# Fitting an antibody Fv to a BppU N-terminal domain-containing protein

The surface this antibody Fv comes to cover is a patch of β-strands and adjoining loops on a BppU N-terminal domain-containing protein from Rhodovirinae. Structures and outcomes alike are computed: every verdict on binding describes a predicted interface, with no experiment behind it.

Target sequence: MADDVVYEFKRGDDFIIPMTLTNPENDGTPVDITGWTIESQVRYSKKLISDLTVTMVDASQGQFKIELAASQTATWPARKLKCDIQFDRPDEGRVSSQTFVIDVTEDQTYD

Starting Fv: VH: QVQLVQSGAEVKKPGASVKVSCKASGYDFTRFAIHWVRQAPGQGLEWMGYIGIRRGYTKYNEKFRGKATMTSDTSASTAYMELSSLRSDDTAVYYCARHRRFSMVFAYWGQGTTVTVSS VL: DIVMTQSPSTLSASVGDRVTITCKASQDIFKFFAWYQQKPGKAPKLLISDAYFLLSGVPSRFSGSGSGTEFTLTISSLQPDDFATYFCQQYYSAPLTFGQGTKLEIK

Modelled complex:
């Protein structure tokens, strides 16, 4: 509960979240993710809604972003969606996924 | 519910030292770093550094290296920050803070500890 | 160190006004950026993380925008509870740094 990550988001906006991967086993300090691959998907009740674009920002400091353009987020259901992030290390294989909630609300402005 | 509760106000003379405590509750204390932030009277916020709890790894803002020492006691779920060789310009409110799970942004703050250094 | 520069330093406004506070970073920090509100004698309160995500319980009249080096906080219709000091913060790289603050005063 207290450590759940929930992002409130109006659909139809650009979706961009800068992330820092920290290692909870090592006290929450940044992880060097140089050479890792990262995939991220948004789902509702296990149904795939969107594949998110993942862009490295500063891999040595665990920094990347997940994003999707407004034209695609405009189609998101106004529900609590689950976002999954998968990390694959080049020499050590897949790391356990991270999941958080996107609480999607209606956009008050159209076109 | 995440809470950070700090020790009470301190009045010290120049040259003394002070140790501020920050007791954490409502989460697994070992999974998040504790950061320290100071605010001199009428001034902005200055990040002092953090302590990673499980390994005791510290990272200091260079401005405070040698002035501040950050430690923790996992069994008491408490982080500490000690200031040495106090001068009048060390007078400030000192906050402990915890970041959110995926970013180094401070969602949780202690109430602050006022340290006053006067002759 | 990344320098965060806020403008204005002090802003006088009336209830109902639309106000905008800006913060500039000395280098590209992408969206690793937050806004805080602080009232006298209280700890800072996180309002907006990741440049524009509004924290739960923060009124919808607050909004953030920006990326890279320039960021804004907008209050669309100022309320009495909004008179406070506002700080920006970058969390792209250590040392983490804050802007010098913008004091929002009642006119």
């Amino acid at each position: 509960m207290a450590d759940d990550v929930v992002y409130e988001f109006k659909r139809g906006d650009d979706f961009i979240i800068p992330m820092t991967l920290t290692n909870p086993e090592n006290d929450g300090t940044p992880v060097d993710i140089t050479g890792w691959t990262i995939e991220s998907q948004v789902r509702y009740s296990k149904k795939l809604i969107s594949d998110l674009t993942v862009t490295m920002v500063d891999a040595s400091q665990g920094q990347f972003k997940i994003e999707l353009a407004a034209s695609q987020t405009a189609t998101w259901p106004a529900r609590k969606l689950k976002c999954d992030i998968q990390f694959d290390r080049p020499d050590e294989g897949r790391v356990s996924s991270q999941t958080f909630v996107i609480d999607v609300t209606e956009d008050q402005t159209y076109d | 519910q995440v809470q950070l509760v700090q020790s009470g106000a301190e009045v010290k003379k120049p040259g003394a030292s002070v140790k501020v405590s920050c007791k954490a509750s409502g989460y697994d204390f070992t999974r998040f770093a504790i950061h320290w932030v100071r605010q001199a009277p009428g001034q902005g916020l200055e990040w002092m550094g953090y302590i990673g709890i499980r390994r005791g790894y510290t990272k200091y803002n260079e401005k405070f290296r040698g002035k501040a020492t950050m430690t923790s006691d996992t069994s008491a779920s408490t982080a500490y920050m000690e200031l040495s060789s106090l001068r009048s310009d060390d007078t400030a409110v000192y906050y402990c803070a915890r970041h959110r799970r995926f970013s180094m942004v401070f969602a949780y703050w202690g109430q602050g500890t006022t340290v006053t250094v006067s002759s | 160190d990344i320098v965060m520069t806020q403008s204005p330093s002090t802003l006088s406004a009336s209830v109902g006004d639309r106000v905008t506070i800006t913060c500039k970073a000395s280098q590209d920090i992408f969206k690793f950026f937050a806004w805080y509100q602080q009232k006298p004698g209280k700890a800072p309160k996180l309002l907006i993380s990741d440049a524009y995500f509004l924290l739960s319980g923060v009124p919808s009249r607050f909004s953030g925008s920006g990326s890279g080096t320039e960021f804004t906080l907008t209050i669309s219709s100022l309320q009495p509870d909004d008179f406070a000091t506002y700080f920006c913060q970058q969390y792209y790289s250590a040392p983490l740094t804050f802007g010098q603050g913008t004091k929002l005063e009642i006119k």

Numbering runs sequentially along each chain. Each round mutates the incumbent, the best design so far. We begin with an Fv that the model cannot place reliably on the target.

## Round 1: heavy A33->K

Heavy A33->K underperforms the starting Fv in silico. It puts a long, positive side chain into CDR-H1, but neither design docks convincingly, so contacts cannot tell us why.

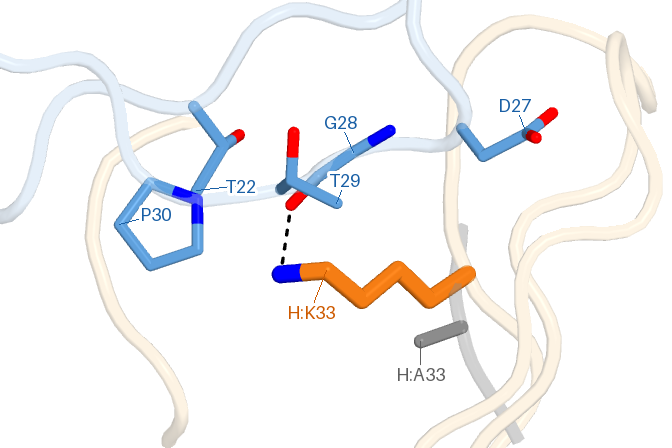
Heavy A33->K near target T22 and D27 to P30, with the old side chain gray, the new one orange and target residues blue. The close-ups each come from a single predicted structure, whose polar contacts are dashed; the discussion ignores those that don't recur across predictions.

## Round 2: heavy G26->L + heavy R100->K + light F32->P

With heavy G26->L + heavy R100->K + light F32->P, predicted binding is weaker. The placement remains uncertain, and we cannot separate changes made in three loops at once. The starting Fv stays.

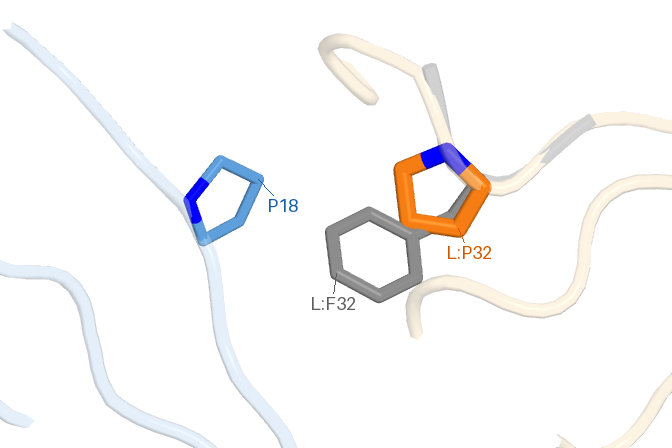
Light F32->P beside target P18, with the old binder laid onto the new pose.

## Round 3: light Y92->K

Light Y92->K increases predicted affinity greatly and gives us a new incumbent. The Fv now has a defined pose, in which this CDR-L3 lysine hydrogen-bonds to target Q63 through both backbone and side chain. A flexible donor plausibly suits the glutamine amide better than a rigid ring, though the start offers no dependable contacts to compare.

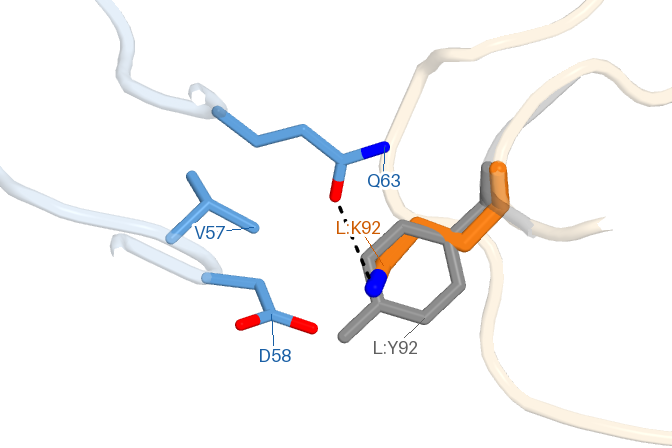
Light Y92->K with target V57, D58 and Q63.

## Round 4: heavy F102->L + light F53->R + light K92->Y

Heavy F102->L + light F53->R + light K92->Y makes the Fv less likely to bind, by the model. Heavy L102 keeps the main-chain hydrogen bond with target T20 and trades target I85 for L21. Light R53 still rests on target Y7 but leaves F15 and I17, while light Y92 gives up the side-chain hydrogen bond to target Q63. Either light-chain loss could matter, but neither is isolated here.

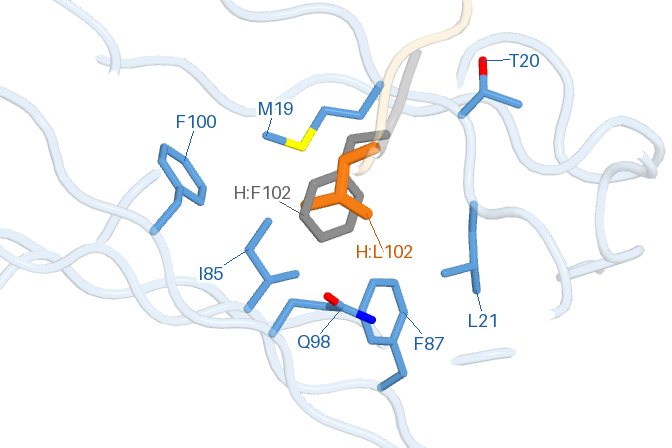
Heavy F102->L among target M19, T20, L21, I85 and Q98.

## Round 5: heavy R31->D

Heavy R31->D leaves predicted affinity about level, and the incumbent stays. The arginine lies against target P24 and forms a salt bridge with target E25; the aspartate finds no lasting partner. That bridge appears dispensable, perhaps because heavy R54 picks up a hydrogen bond to the target P24 backbone.

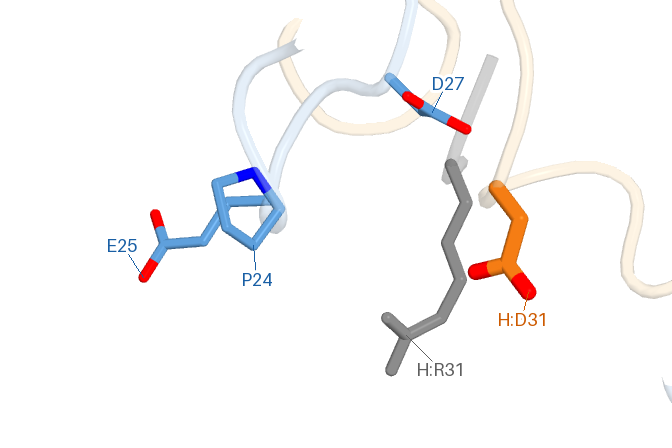
Heavy R31->D with target P24, E25 and D27.

## Round 6: light F30->N

Predicted binding is much weaker after light F30->N. The phenylalanine covers target I16, P18 and K65, whereas asparagine only grazes target V57 and K65. Heavy R100 also loses its hold on target Y7. A small amide is probably a poor substitute for a ring over this largely nonpolar patch.

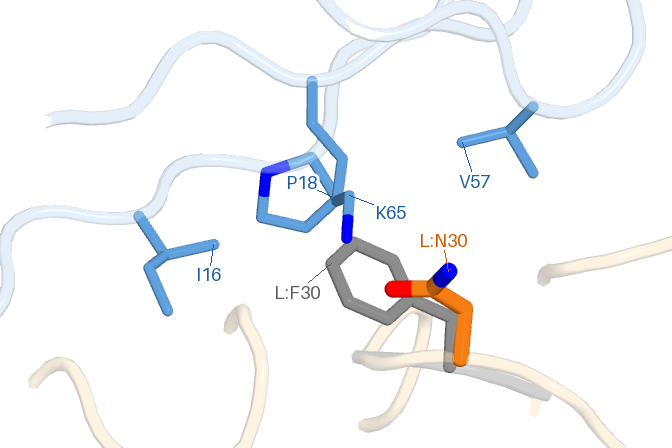
Light F30->N with target I16, P18, V57 and K65.

## Round 7: heavy Y27->F + heavy G52->D + heavy R101->S

Predicted affinity decreases with heavy Y27->F + heavy G52->D + heavy R101->S. Heavy S101 still hydrogen-bonds to target Q98, but lacks the arginine's salt bridge to target D4 and its bond to the target T99 backbone. Heavy D52 brings a negative charge up against target D27, and heavy position 27 remains peripheral. Both charge changes look unfavorable beside acidic loops, though their shares are unknown.

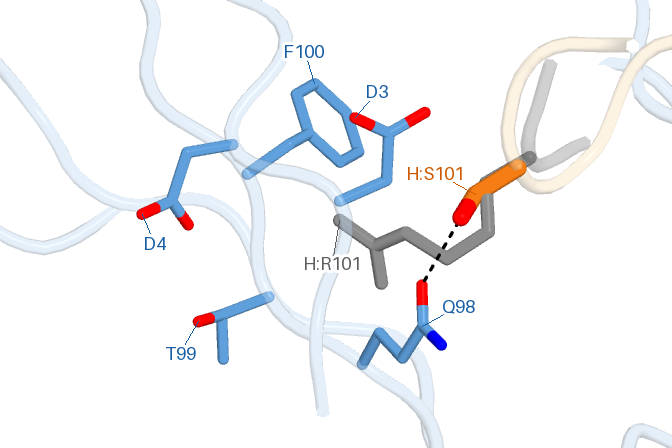
Heavy R101->S with target D3, D4, Q98 and T99.

## Round 8: heavy M104->L + light K31->R + light K92->Y

Heavy M104->L + light K31->R + light K92->Y underperforms by a wide margin in silico. Heavy L104 loses target P30, while light R31 preserves the packing against target I16 and P18. As in round 4, light Y92 lacks the side-chain bond to target Q63, and light F30 shifts from target I16 and P18 to V57. The repetition makes the tyrosine the leading suspect.

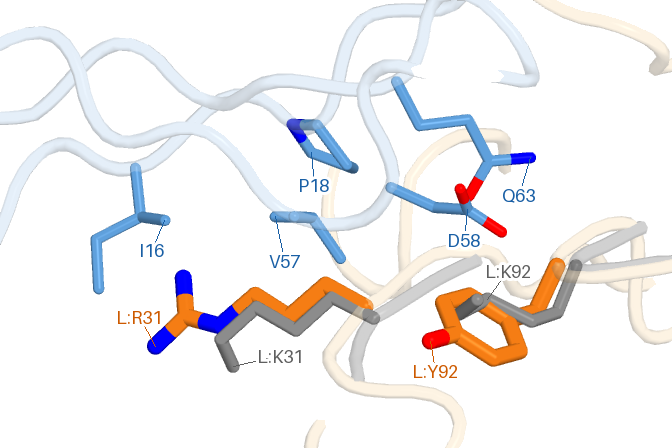
Light K92->Y + light K31->R with target I16, P18, V57 and Q63.

## Round 9: heavy Y50->S + heavy H99->Y + heavy R101->Y

Heavy Y50->S + heavy H99->Y + heavy R101->Y weakens predicted binding. Heavy S50 no longer reaches target T29, and heavy Y99 loses the histidine's hydrogen bond to the target G28 backbone. Heavy Y101 engages target Q98 but cannot replace the salt bridge to target D4. Any of these losses may contribute.

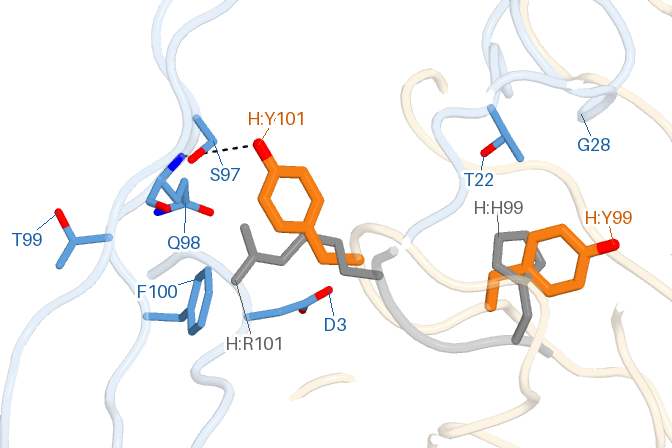
Heavy R101->Y + heavy H99->Y with target T22, G28, Q98 and T99.

## Round 10: heavy R98->N

By the model, the Fv with heavy R98->N is less likely to bind. This arginine at the base of CDR-H3 pairs with target D3, whereas the shorter, neutral asparagine makes no persistent contact. Heavy R101 also loses its bond to the target T99 backbone, so the salt bridge may help position the loop.

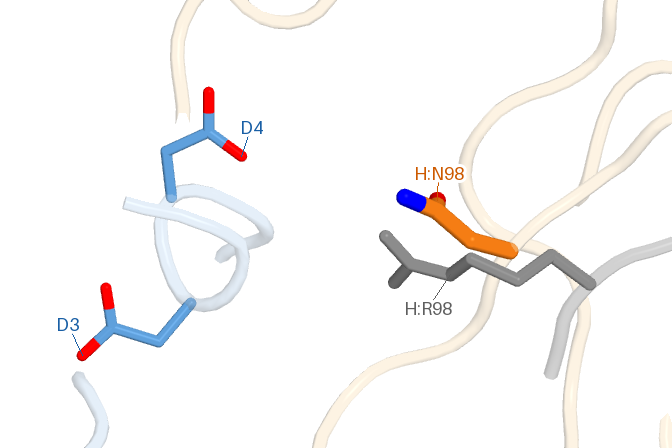
Heavy R98->N with target D3 and D4.

## Round 11: heavy G52->S

Heavy G52->S performs about the same in silico and is not kept. Serine settles against target D27, which glycine only brushes. Elsewhere heavy F102 exchanges target I85 for V5, and some other CDR-H3 contacts fade. There seems to be room for a small neutral side chain, without net benefit.

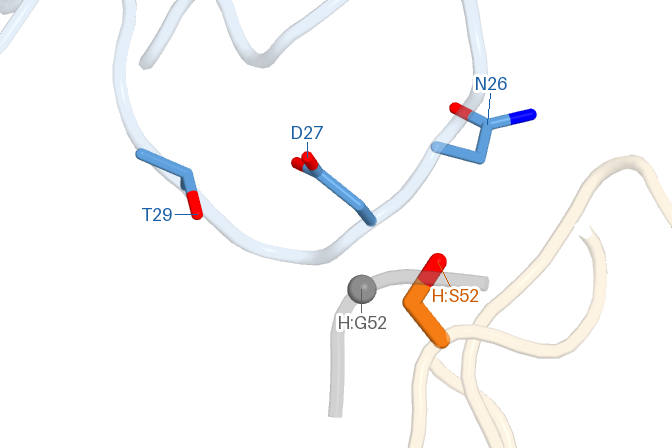
Heavy G52->S with target N26, D27 and T29.

## Round 12: heavy R54->Q + heavy F102->L + light Y91->V

Heavy R54->Q + heavy F102->L + light Y91->V outperforms the incumbent in silico, and all three mutations are carried forward. Heavy Q54 leaves target E25 but stays against D27, adding a hydrogen bond from its own backbone. Heavy L102 retains target M19, Q98 and the main-chain bond with T20, and now meets target F100 instead of I85. Light position 91 skims target Q63 either way. No single mutation can take the credit, especially as heavy L102 also appears in the losing combination of round 4.

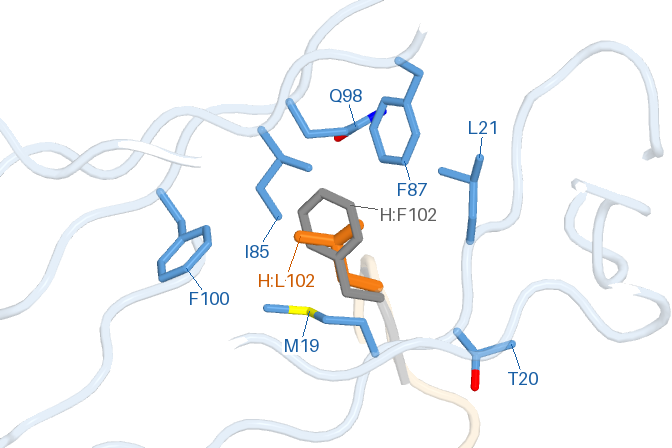
Heavy F102->L with target M19, T20, I85, Q98 and F100.

## Round 13: heavy Q54->K + heavy S103->N + light F32->M

Against the new incumbent, heavy Q54->K + heavy S103->N + light F32->M decreases predicted affinity. Heavy K54 gains a salt bridge to target E25, and heavy N103 hardly engages. Light M32 keeps target P18 and Q63 but loses M19 and V57. The ring's broad coverage may be worth more than the added charge pair.

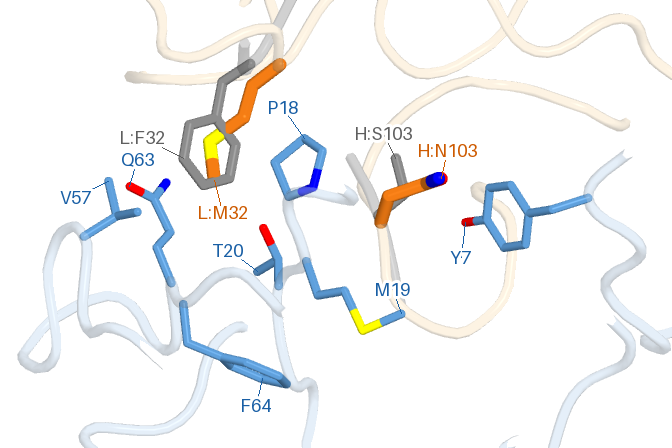
Light F32->M + heavy S103->N with target Y7, P18, M19, T20, V57 and Q63.

## Round 14: heavy Q54->R + heavy H99->I + light F32->M

Predicted binding is weaker with heavy Q54->R + heavy H99->I + light F32->M. Heavy R54 adds contacts with target P24 and E25, but heavy I99 loses the bond to the target G28 backbone and most of the contact with target T22. Light M32 again misses target M19 and V57, which strengthens the case for phenylalanine without isolating it.

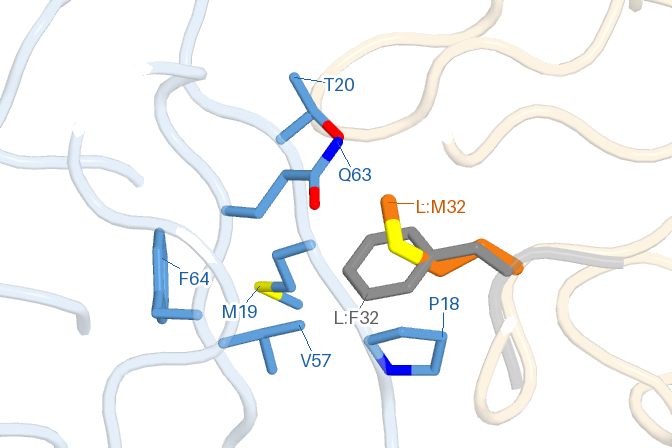
Light F32->M with target P18, M19, V57 and Q63.

## Round 15: heavy R100->Q

With heavy R100->Q, predicted affinity is essentially unchanged, so the incumbent stands. By now the arginine only grazes target V5 and V6, and glutamine likewise brushes V5. Unlike its arginine neighbors in earlier rounds, it has no salt bridge to give up, which may explain the tolerance.

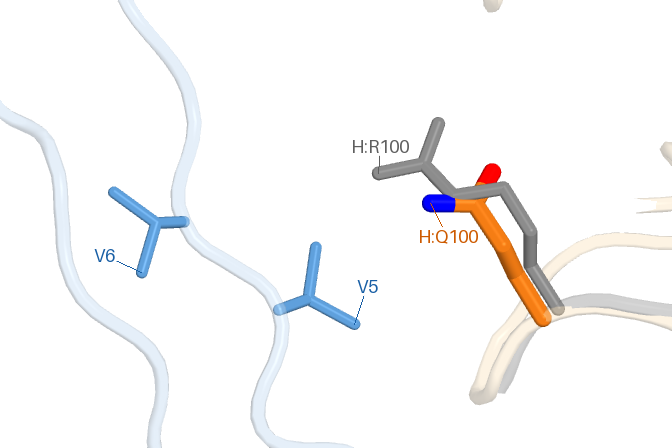
Heavy R100->Q with target V5 and V6.

## Round 16: heavy F32->Y + heavy H99->T + heavy S103->W

Heavy F32->Y + heavy H99->T + heavy S103->W is far less likely to bind, by the model. Where serine scarcely reaches the target, heavy W103 spreads over target Y7, I17, M19 and F100 and adds hydrogen bonds. Heavy Y32 remains marginal. However, heavy T99 lets go of target T22 and G28, and heavy Q54 and R101 lose contacts too. The missing histidine, a pose disturbed by the bulky indole, or both could outweigh the new packing.

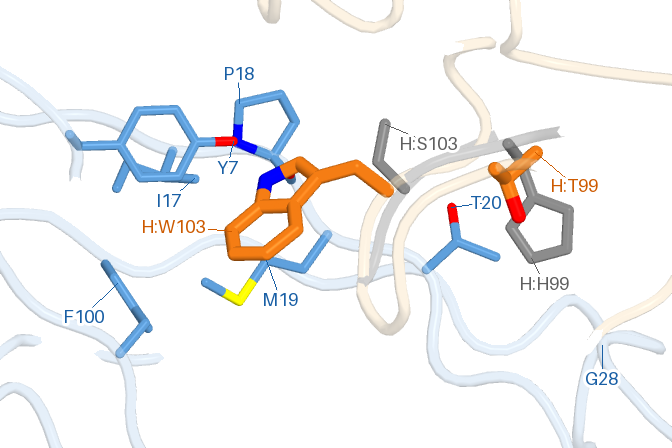
Heavy S103->W + heavy H99->T with target Y7, I17, P18, M19, G28 and F100.

## Round 17: heavy M104->L

Heavy M104->L roughly matches the incumbent in silico and is not adopted. Leucine keeps the methionine's contact with target T20 and drops P30, apparently at little cost. This suggests that the large decline in round 8 comes mainly from the light-chain mutations, although the background differs.

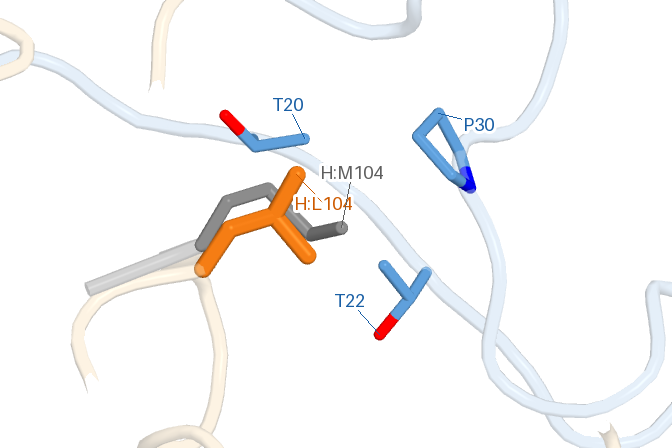
Heavy M104->L with target T20, T22 and P30.

## The final design

The best design is that of round 12, carrying heavy R54->Q + heavy F102->L + light Y91->V + light Y92->K. Its interface is modelled with confidence, and its predicted binding is far stronger than the starting Fv's.

Final Fv: VH: QVQLVQSGAEVKKPGASVKVSCKASGYDFTRFAIHWVRQAPGQGLEWMGYIGIQRGYTKYNEKFRGKATMTSDTSASTAYMELSSLRSDDTAVYYCARHRRLSMVFAYWGQGTTVTVSS VL: DIVMTQSPSTLSASVGDRVTITCKASQDIFKFFAWYQQKPGKAPKLLISDAYFLLSGVPSRFSGSGSGTEFTLTISSLQPDDFATYFCQQVKSAPLTFGQGTKLEIK

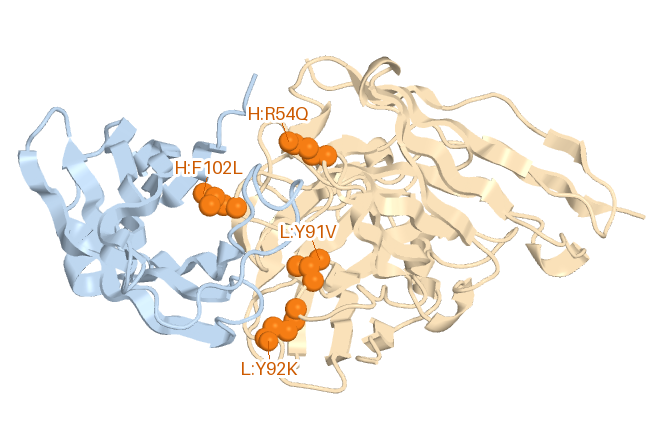
The whole final complex, with the target pale blue, the binder pale orange and side chains that differ from the start as orange spheres.

## What this target wants from a binder

On the light chain, the predictions most clearly favor a flexible donor, light K92, facing target Q63, and a large nonpolar side chain, light F30, over target I16 and P18. Single mutations support both. The rings of light F32 and F53 extend the coverage across the strands, though their evidence comes from combined mutations.

On the heavy chain, the predictions favor a long, positive side chain at position 98, paired with target D3. Less directly, they support heavy H99 bonding to the target G28 backbone and heavy R101 reaching target Q98 and T99. Heavy position 102 holds a hydrophobic residue, finally leucine, against target M19 while its main chain pairs with target T20. The backbone of heavy residues 54 to 56 grips target D27.

The changes to avoid are tyrosine at light 92, a small polar residue at light 30 and loss of the arginine at heavy 98. An acid beside target D27, replacement of heavy H99 and bulk at heavy 103 are suspect as well. Heavy positions 31, 52, 100 and 104 tolerate the single substitutions tried. Throughout, the predictions favor preserving the anchoring contacts over adding new ones at their expense.